The target is a DUF3575 domain-containing protein from Flavobacterium, possibly just one domain of it.

Target sequence: MKKYIFIFLVFTQVSFAQENNTFNLGKNEIKFDVVSIVALGKIHVSYERFLGDDFSIGISGNFNQSKSREEDFERGKNRTLEEYQIIPFVRYSLSKSQIRYYFVEVFVSANQGKYRELERLLDQNNNGYYEAVQKDYSDYAIGAAVGHKFYIKEKLGIDIFVGMGKNLFSNGESPDIIPRVGVNIGYRF

Starting design, a 63-residue minibinder: SIYLALYKILLAIAKENPDTEEGKIVGPLMLKQFKIVIKYMMEQNGGISEEDREAFKEIFEEQ

The binder's second helix lies across the target's strands, with V26, L29, M30, F34 and V37 facing a largely hydrophobic surface that includes target Y102, V146, I160, M164 and V181. The tip of its first helix meets a target helix around V35, and the loop after its second helix reaches target K77 and N78.

Every structure and outcome here is computed by a prediction model, with nothing measured in the laboratory. Each mutant carries one or more swaps in the binder and is compared with the template, the best design so far.

Binder L29, in the second helix, rests on target V146. What does L29P do?

Prediction: Computed binding goes down. Proline makes no steady contact, and binder M30 loses target I160. Proline probably distorts the helix as well as removing a hydrophobic contact.

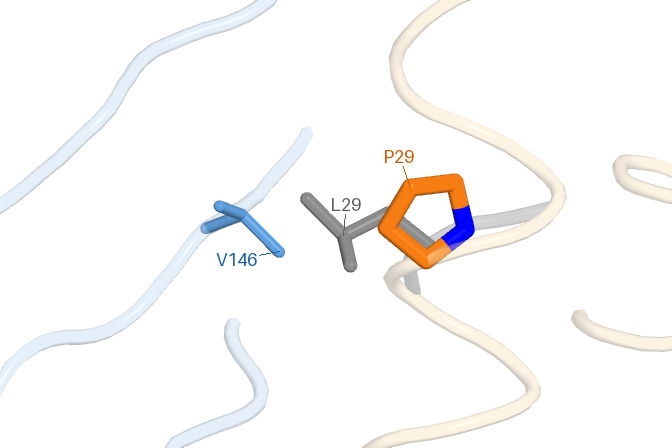
L29P beside target V146, with the old side chain in gray, the new one in orange and the target in blue. Only one of the repeated predictions is pictured each time, with dashes for its possible hydrogen bonds; the text follows the consensus of the predictions, so the two can differ.

Binder N45, in the loop, lies against target K77 and hydrogen-bonds to its backbone. How does N45E fare?

Prediction: The mutant falls far behind, and the model cannot place it reliably. Despite the nearby lysine, a negative charge may be unwelcome here, and glutamate's side chain cannot donate a hydrogen bond as an amide can.

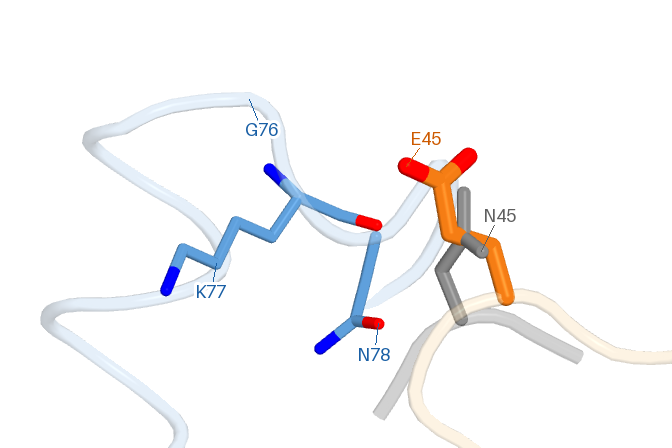
N45E with target G76, K77 and N78.

Binder M30 covers target V146, G147, H148 and I160, while the backbone of binder G46 hydrogen-bonds to target R69 and N78. What follows from M30L with G46R?

Prediction: The pair is strongly deleterious, leaving the binding mode uncertain. Branched leucine may fit the strands poorly, or arginine may repel target R69; the two effects cannot be separated.

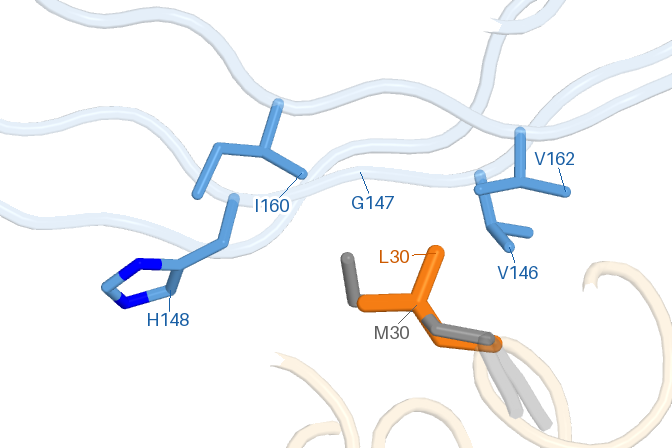
M30L among target V146, G147, H148, I160 and V162.

Binder Y3, in the first helix, touches target V35 and A39. What is the effect of Y3F?

Prediction: This is a poorer predicted binder, with no dependable placement. Only a hydroxyl is removed, and tyrosine's contacts do not explain why it matters.

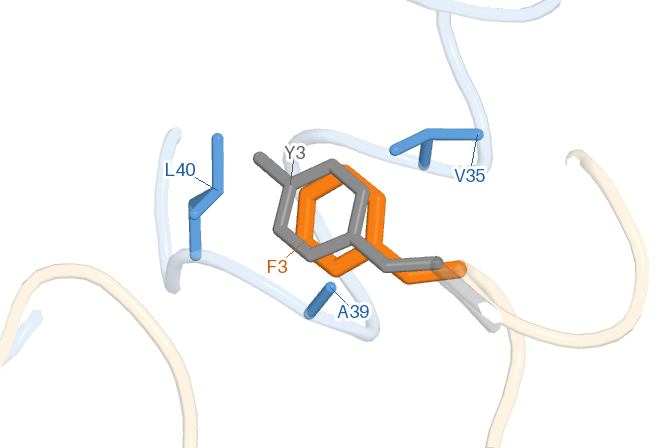
Y3F near target V35, A39 and L40.

Binder V26, in the second helix, sits against target Y102. How does V26M compare?

Prediction: It comes out ahead and becomes the template. Methionine keeps target Y102 and adds L94 and V146, probably because its long, flexible chain spans that hydrophobic patch. Binder M30 gains target Y102 and V162, while binder E22 loses Y102.

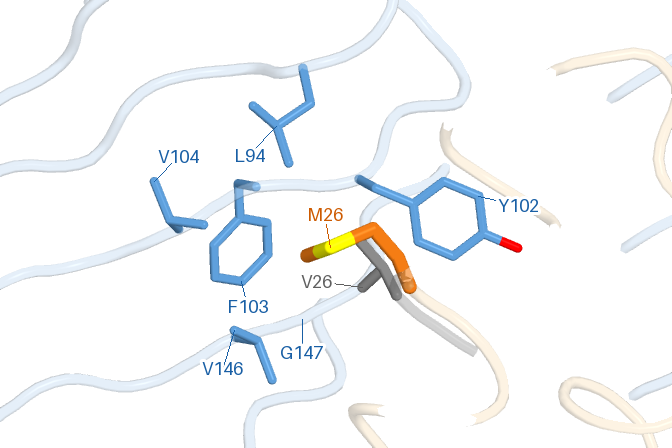
V26M with target L94, Y102, F103, V104, V146 and G147.

Binder M26 now bridges target L94, Y102 and V146. What happens with M26A?

Prediction: Computed binding drops sharply, and no clear arrangement emerges. A lone methyl group is presumably too short to fill the patch.

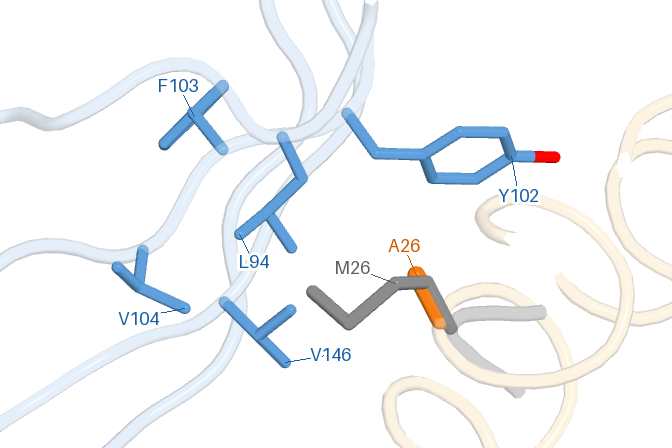
M26A facing target L94, Y102, F103, V104 and V146.

Binder N45 still hydrogen-bonds to the backbone of target K77. What about N45Q?

Prediction: The swap is neutral and is not kept. Glutamine gives up the hydrogen bond but leans on target K77 and N78. Since it is about as long as glutamate, the earlier loss more likely reflects chemistry than size.

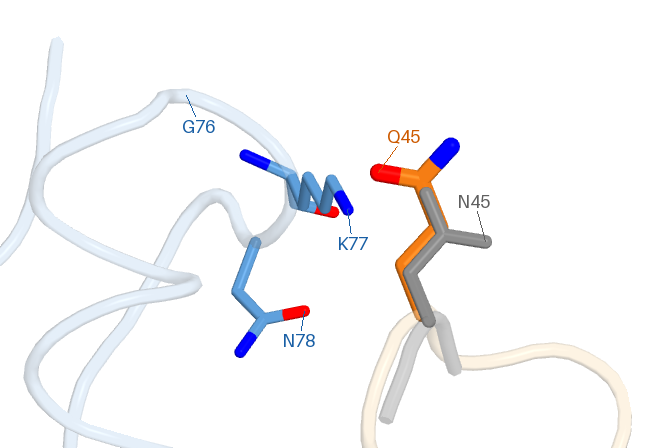
N45Q alongside target G76, K77 and N78.

Binder I9 only grazes target I160, and binder A14 and P28 make no lasting contact. How do I9L, A14I and P28E fare together?

Prediction: The mutant is much less likely to bind, by the model, which finds no convincing complex. The old contacts do not explain this; a disturbance of the binder's own fold is possible.

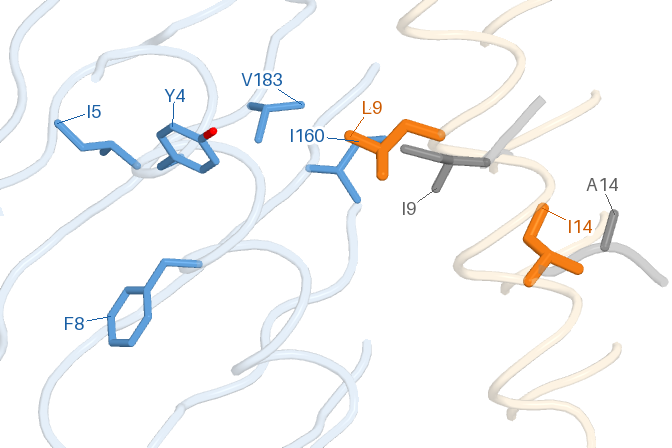
I9L and A14I with target Y4, I5, F8, I160 and V183.

With binder M26 lying on target L94, Y102 and V146, what does M26Y do?

Prediction: It is a far poorer predicted binder, with no settled position on the target. A rigid ring with a polar tip probably cannot follow the surface as methionine does.

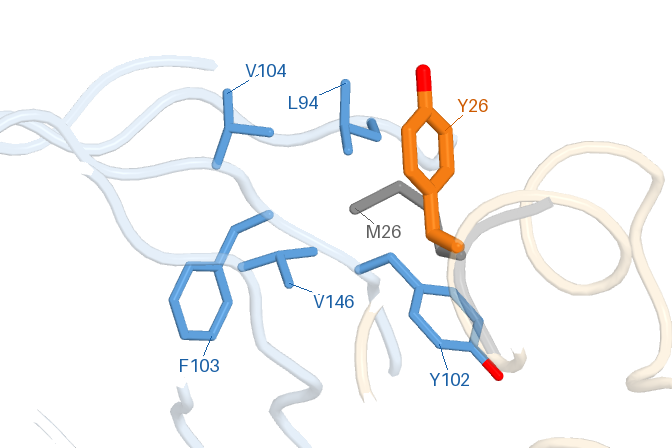
M26Y amid target L94, Y102, F103, V104 and V146.

Binder Y3 contacts target V35 and A39, binder E16 brushes target R100, and binder F34 lies on target V162 and V181. What comes of Y3A, E16I and F34N?

Prediction: Computed binding falls steeply, and the docking becomes unreliable. Losing two aromatic rings from hydrophobic sites is a plausible cause, though no swap can be singled out.

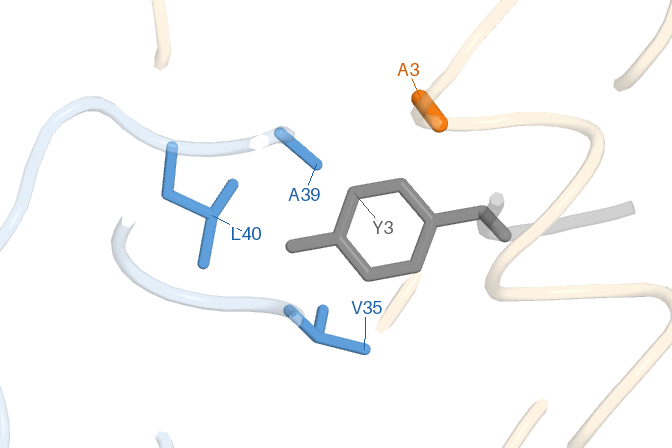
Y3A by target V35, A39 and L40.

Binder E22 touches target L94 and S95, hydrogen-bonding to the serine. Binder V37 sits on target M164 and V181, and binder G46 now just skims target R69 and N78. What do E22L, V37T and G46I do?

Prediction: The combination is beneficial, and all three swaps enter the template. L22 trades the hydrogen bond for packing across target L94, S95 and Y102. T37 keeps valine's contacts, adds target P179 and hydrogen-bonds to the backbone of target G163, while I46 lightly touches target L40. The backbones of binder Q44 and N45 also bond to target N78. Broader hydrophobic cover and a well-placed hydroxyl may both help, but the credit cannot be divided.

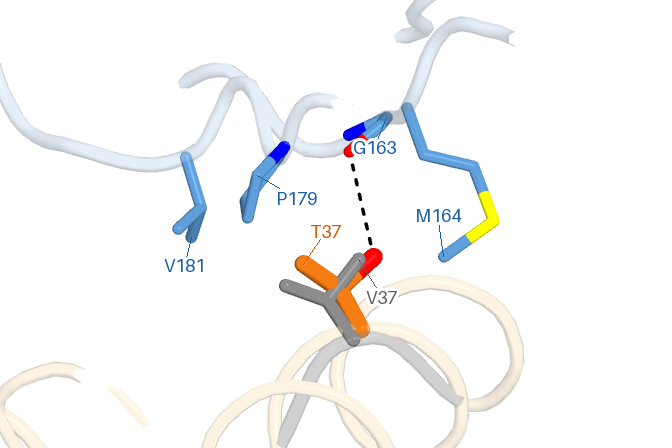
V37T with target G163, M164, P179 and V181.

Binder M26 continues to span target L94, Y102 and V146. How does M26L perform?

Prediction: It comes out behind. Leucine holds target L94 and Y102 but misses V146, suggesting that reach matters as well as hydrophobicity. Binder L22 also loses target Y102, binder L29 loses target V146, and binder N45 loses its bond to target N78.

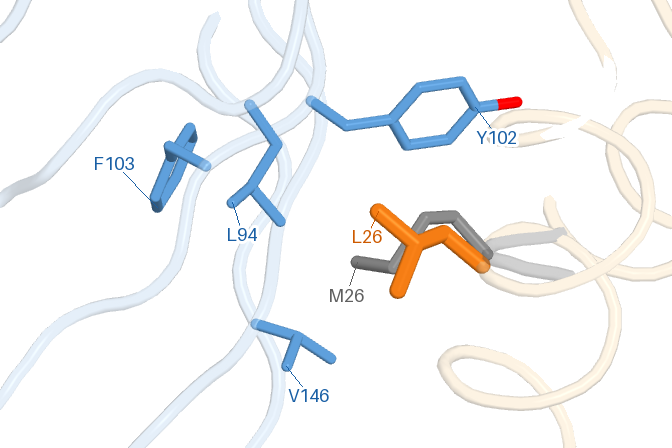
M26L next to target L94, Y102, F103 and V146.

Binder L10 has only glancing contact with target I160 and V162, and E50, in the third helix, has no steady partner. What results from L10I with E50D?

Prediction: This is a better predicted binder, and both swaps are kept. Binder I10 and I9 settle onto target I160, and binder I13 reaches target H148. Binder L6 shifts from target V183 to G182, binder M30 loses target V162, and D50 stays off the interface. The first helix seems better seated, although neither swap is tested alone.

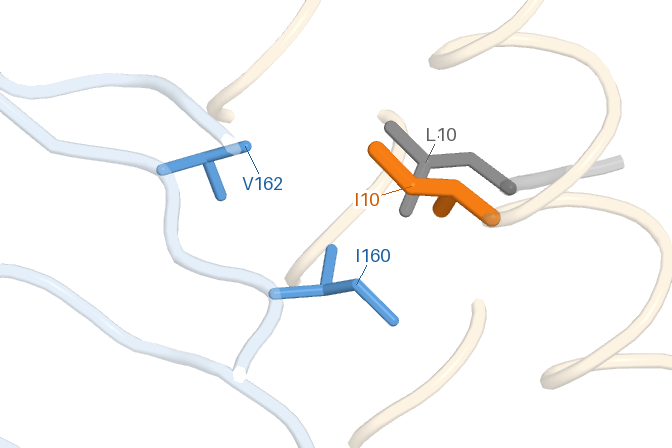
L10I beside target I160 and V162.

Binder P18, in the loop between the first two helices, makes no regular contact with the target. What does P18A do?

Prediction: Computed binding goes up, and the swap joins the template. Alanine has no steady contact either, but binder N17 now meets target Y102 and binder M30 regains target V162. Removing proline's backbone constraint may let the neighbours adjust.

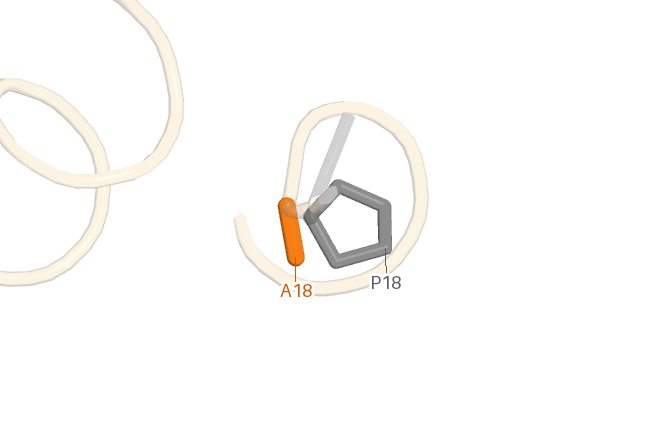
P18A, with no target residue close enough to be drawn.

Binder G23 sits at the edge of target Y102, binder P28 has no steady partner, and binder Q33 lies on target V162 and G163. How do G23N, P28K and Q33A compare with the template?

Prediction: Together they are neutral, so the template stands. N23 rests on target Y102, K28 remains free, and A33 retains only target V162. Binder N17 gains target H148, while binder L22 loses target S95 and Y102. Gains and losses may cancel.

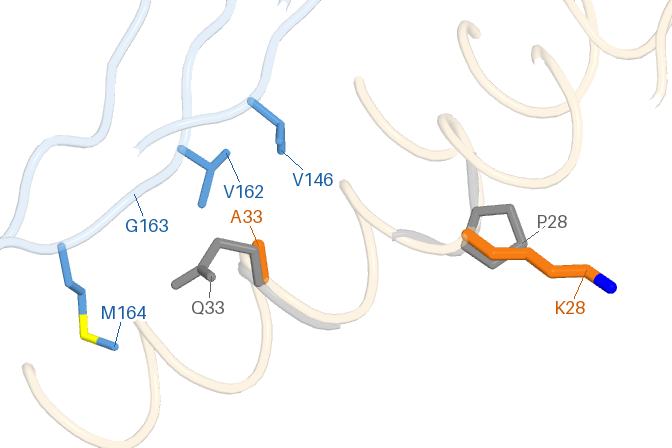
Q33A and P28K with target V146, V162, G163 and M164.

Binder I46 makes faint contact with target L40 and R69. What is the effect of I46L?

Prediction: Computed binding is about level, and isoleucine stays. Leucine only brushes target L40, N78 and P179, while binder N45 adds packing on N78. Neither isomer seems buried enough for its shape to matter.

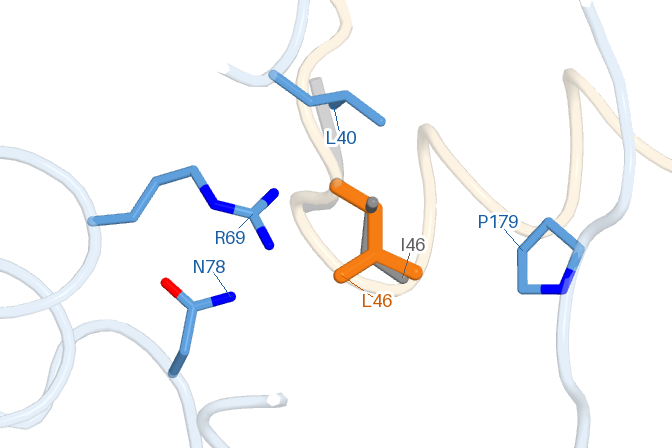
I46L near target L40, R69, N78 and P179.

Binder I2 nestles against target V35, V38 and A39. What happens with I2V?

Prediction: The mutant is about as likely to bind, by the model, and is not carried forward. Valine loses target A39 but keeps V35 and V38, which apparently suffices.

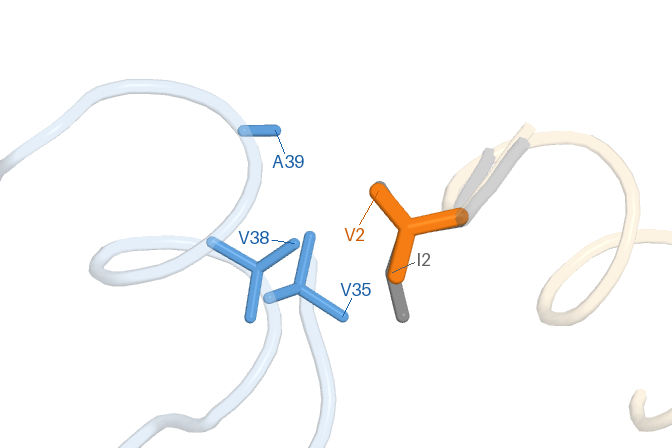
I2V facing target V35, V38 and A39.

Binder M26 covers target L94, Y102 and V146, and binder M30 covers target Y102, V146, G147, H148 and V162. Binder Y40 lies on target I177 and P179, hydrogen-bonding to the I177 backbone. What do M26F, M30V and Y40W do?

Prediction: The set is strongly deleterious, and the model offers no trustworthy complex. Phenylalanine may be too rigid, valine too short, or tryptophan unable to replace the hydrogen bond; their shares are unknown.

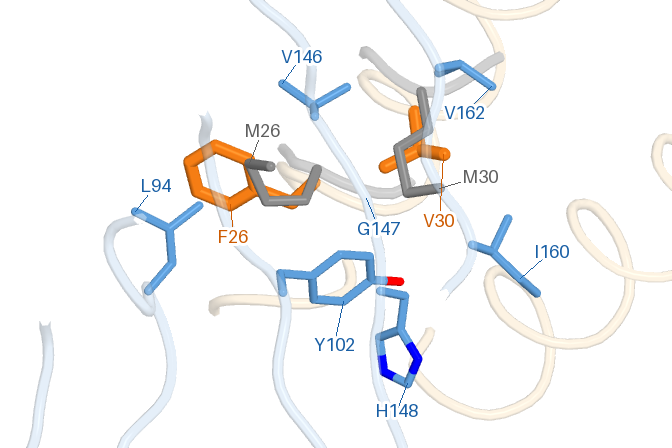
M30V and M26F with target L94, Y102, V146, G147, H148, I160 and V162.

The best design carries L10I, P18A, E22L, V26M, V37T, G46I and E50D. It is a far better predicted binder than the start, and its interface is modelled with confidence.

Final design: SIYLALYKIILAIAKENADTELGKIMGPLMLKQFKITIKYMMEQNIGISDEDREAFKEIFEEQ

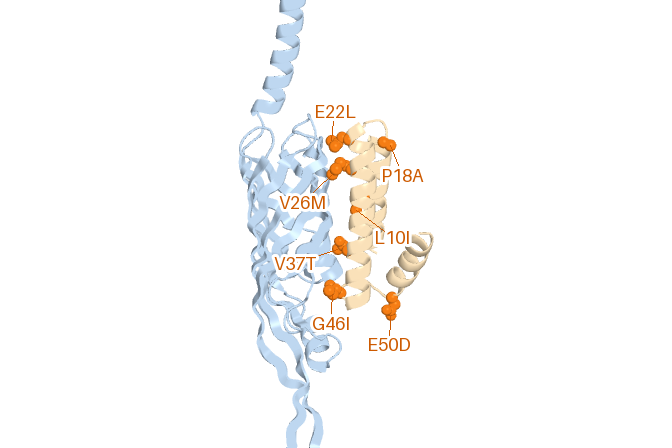
The final complex, with the target in pale blue, the binder in pale orange and side chains that differ from the start as orange spheres.

The predictions favor a binder that spreads hydrophobic side chains across this target's strands. The clearest preference is methionine at binder position 26, bridging target L94, Y102 and V146; valine, leucine, alanine and tyrosine all do less well. Binder L22, L29, M30 and F34 extend that surface, and I9, I10 and I13 gather on target I160, though most of these are never changed alone. At the target helix, the model prefers tyrosine to phenylalanine at binder position 3 and accepts isoleucine or valine at position 2.

Polar contacts complete the modelled interface: binder T37 and Y40 hydrogen-bond to the target backbone at G163 and I177, and binder E16 forms a salt bridge with target R100. In the binder's loops, the predictions favor alanine over proline at 18, an uncharged amide at 45, and isoleucine or leucine equally at 46. They argue against proline at 29, glutamate at 45 and short or aromatic side chains at 26, and suggest caution in replacing M30, F34 or Y40, each altered only in combinations that fall far behind.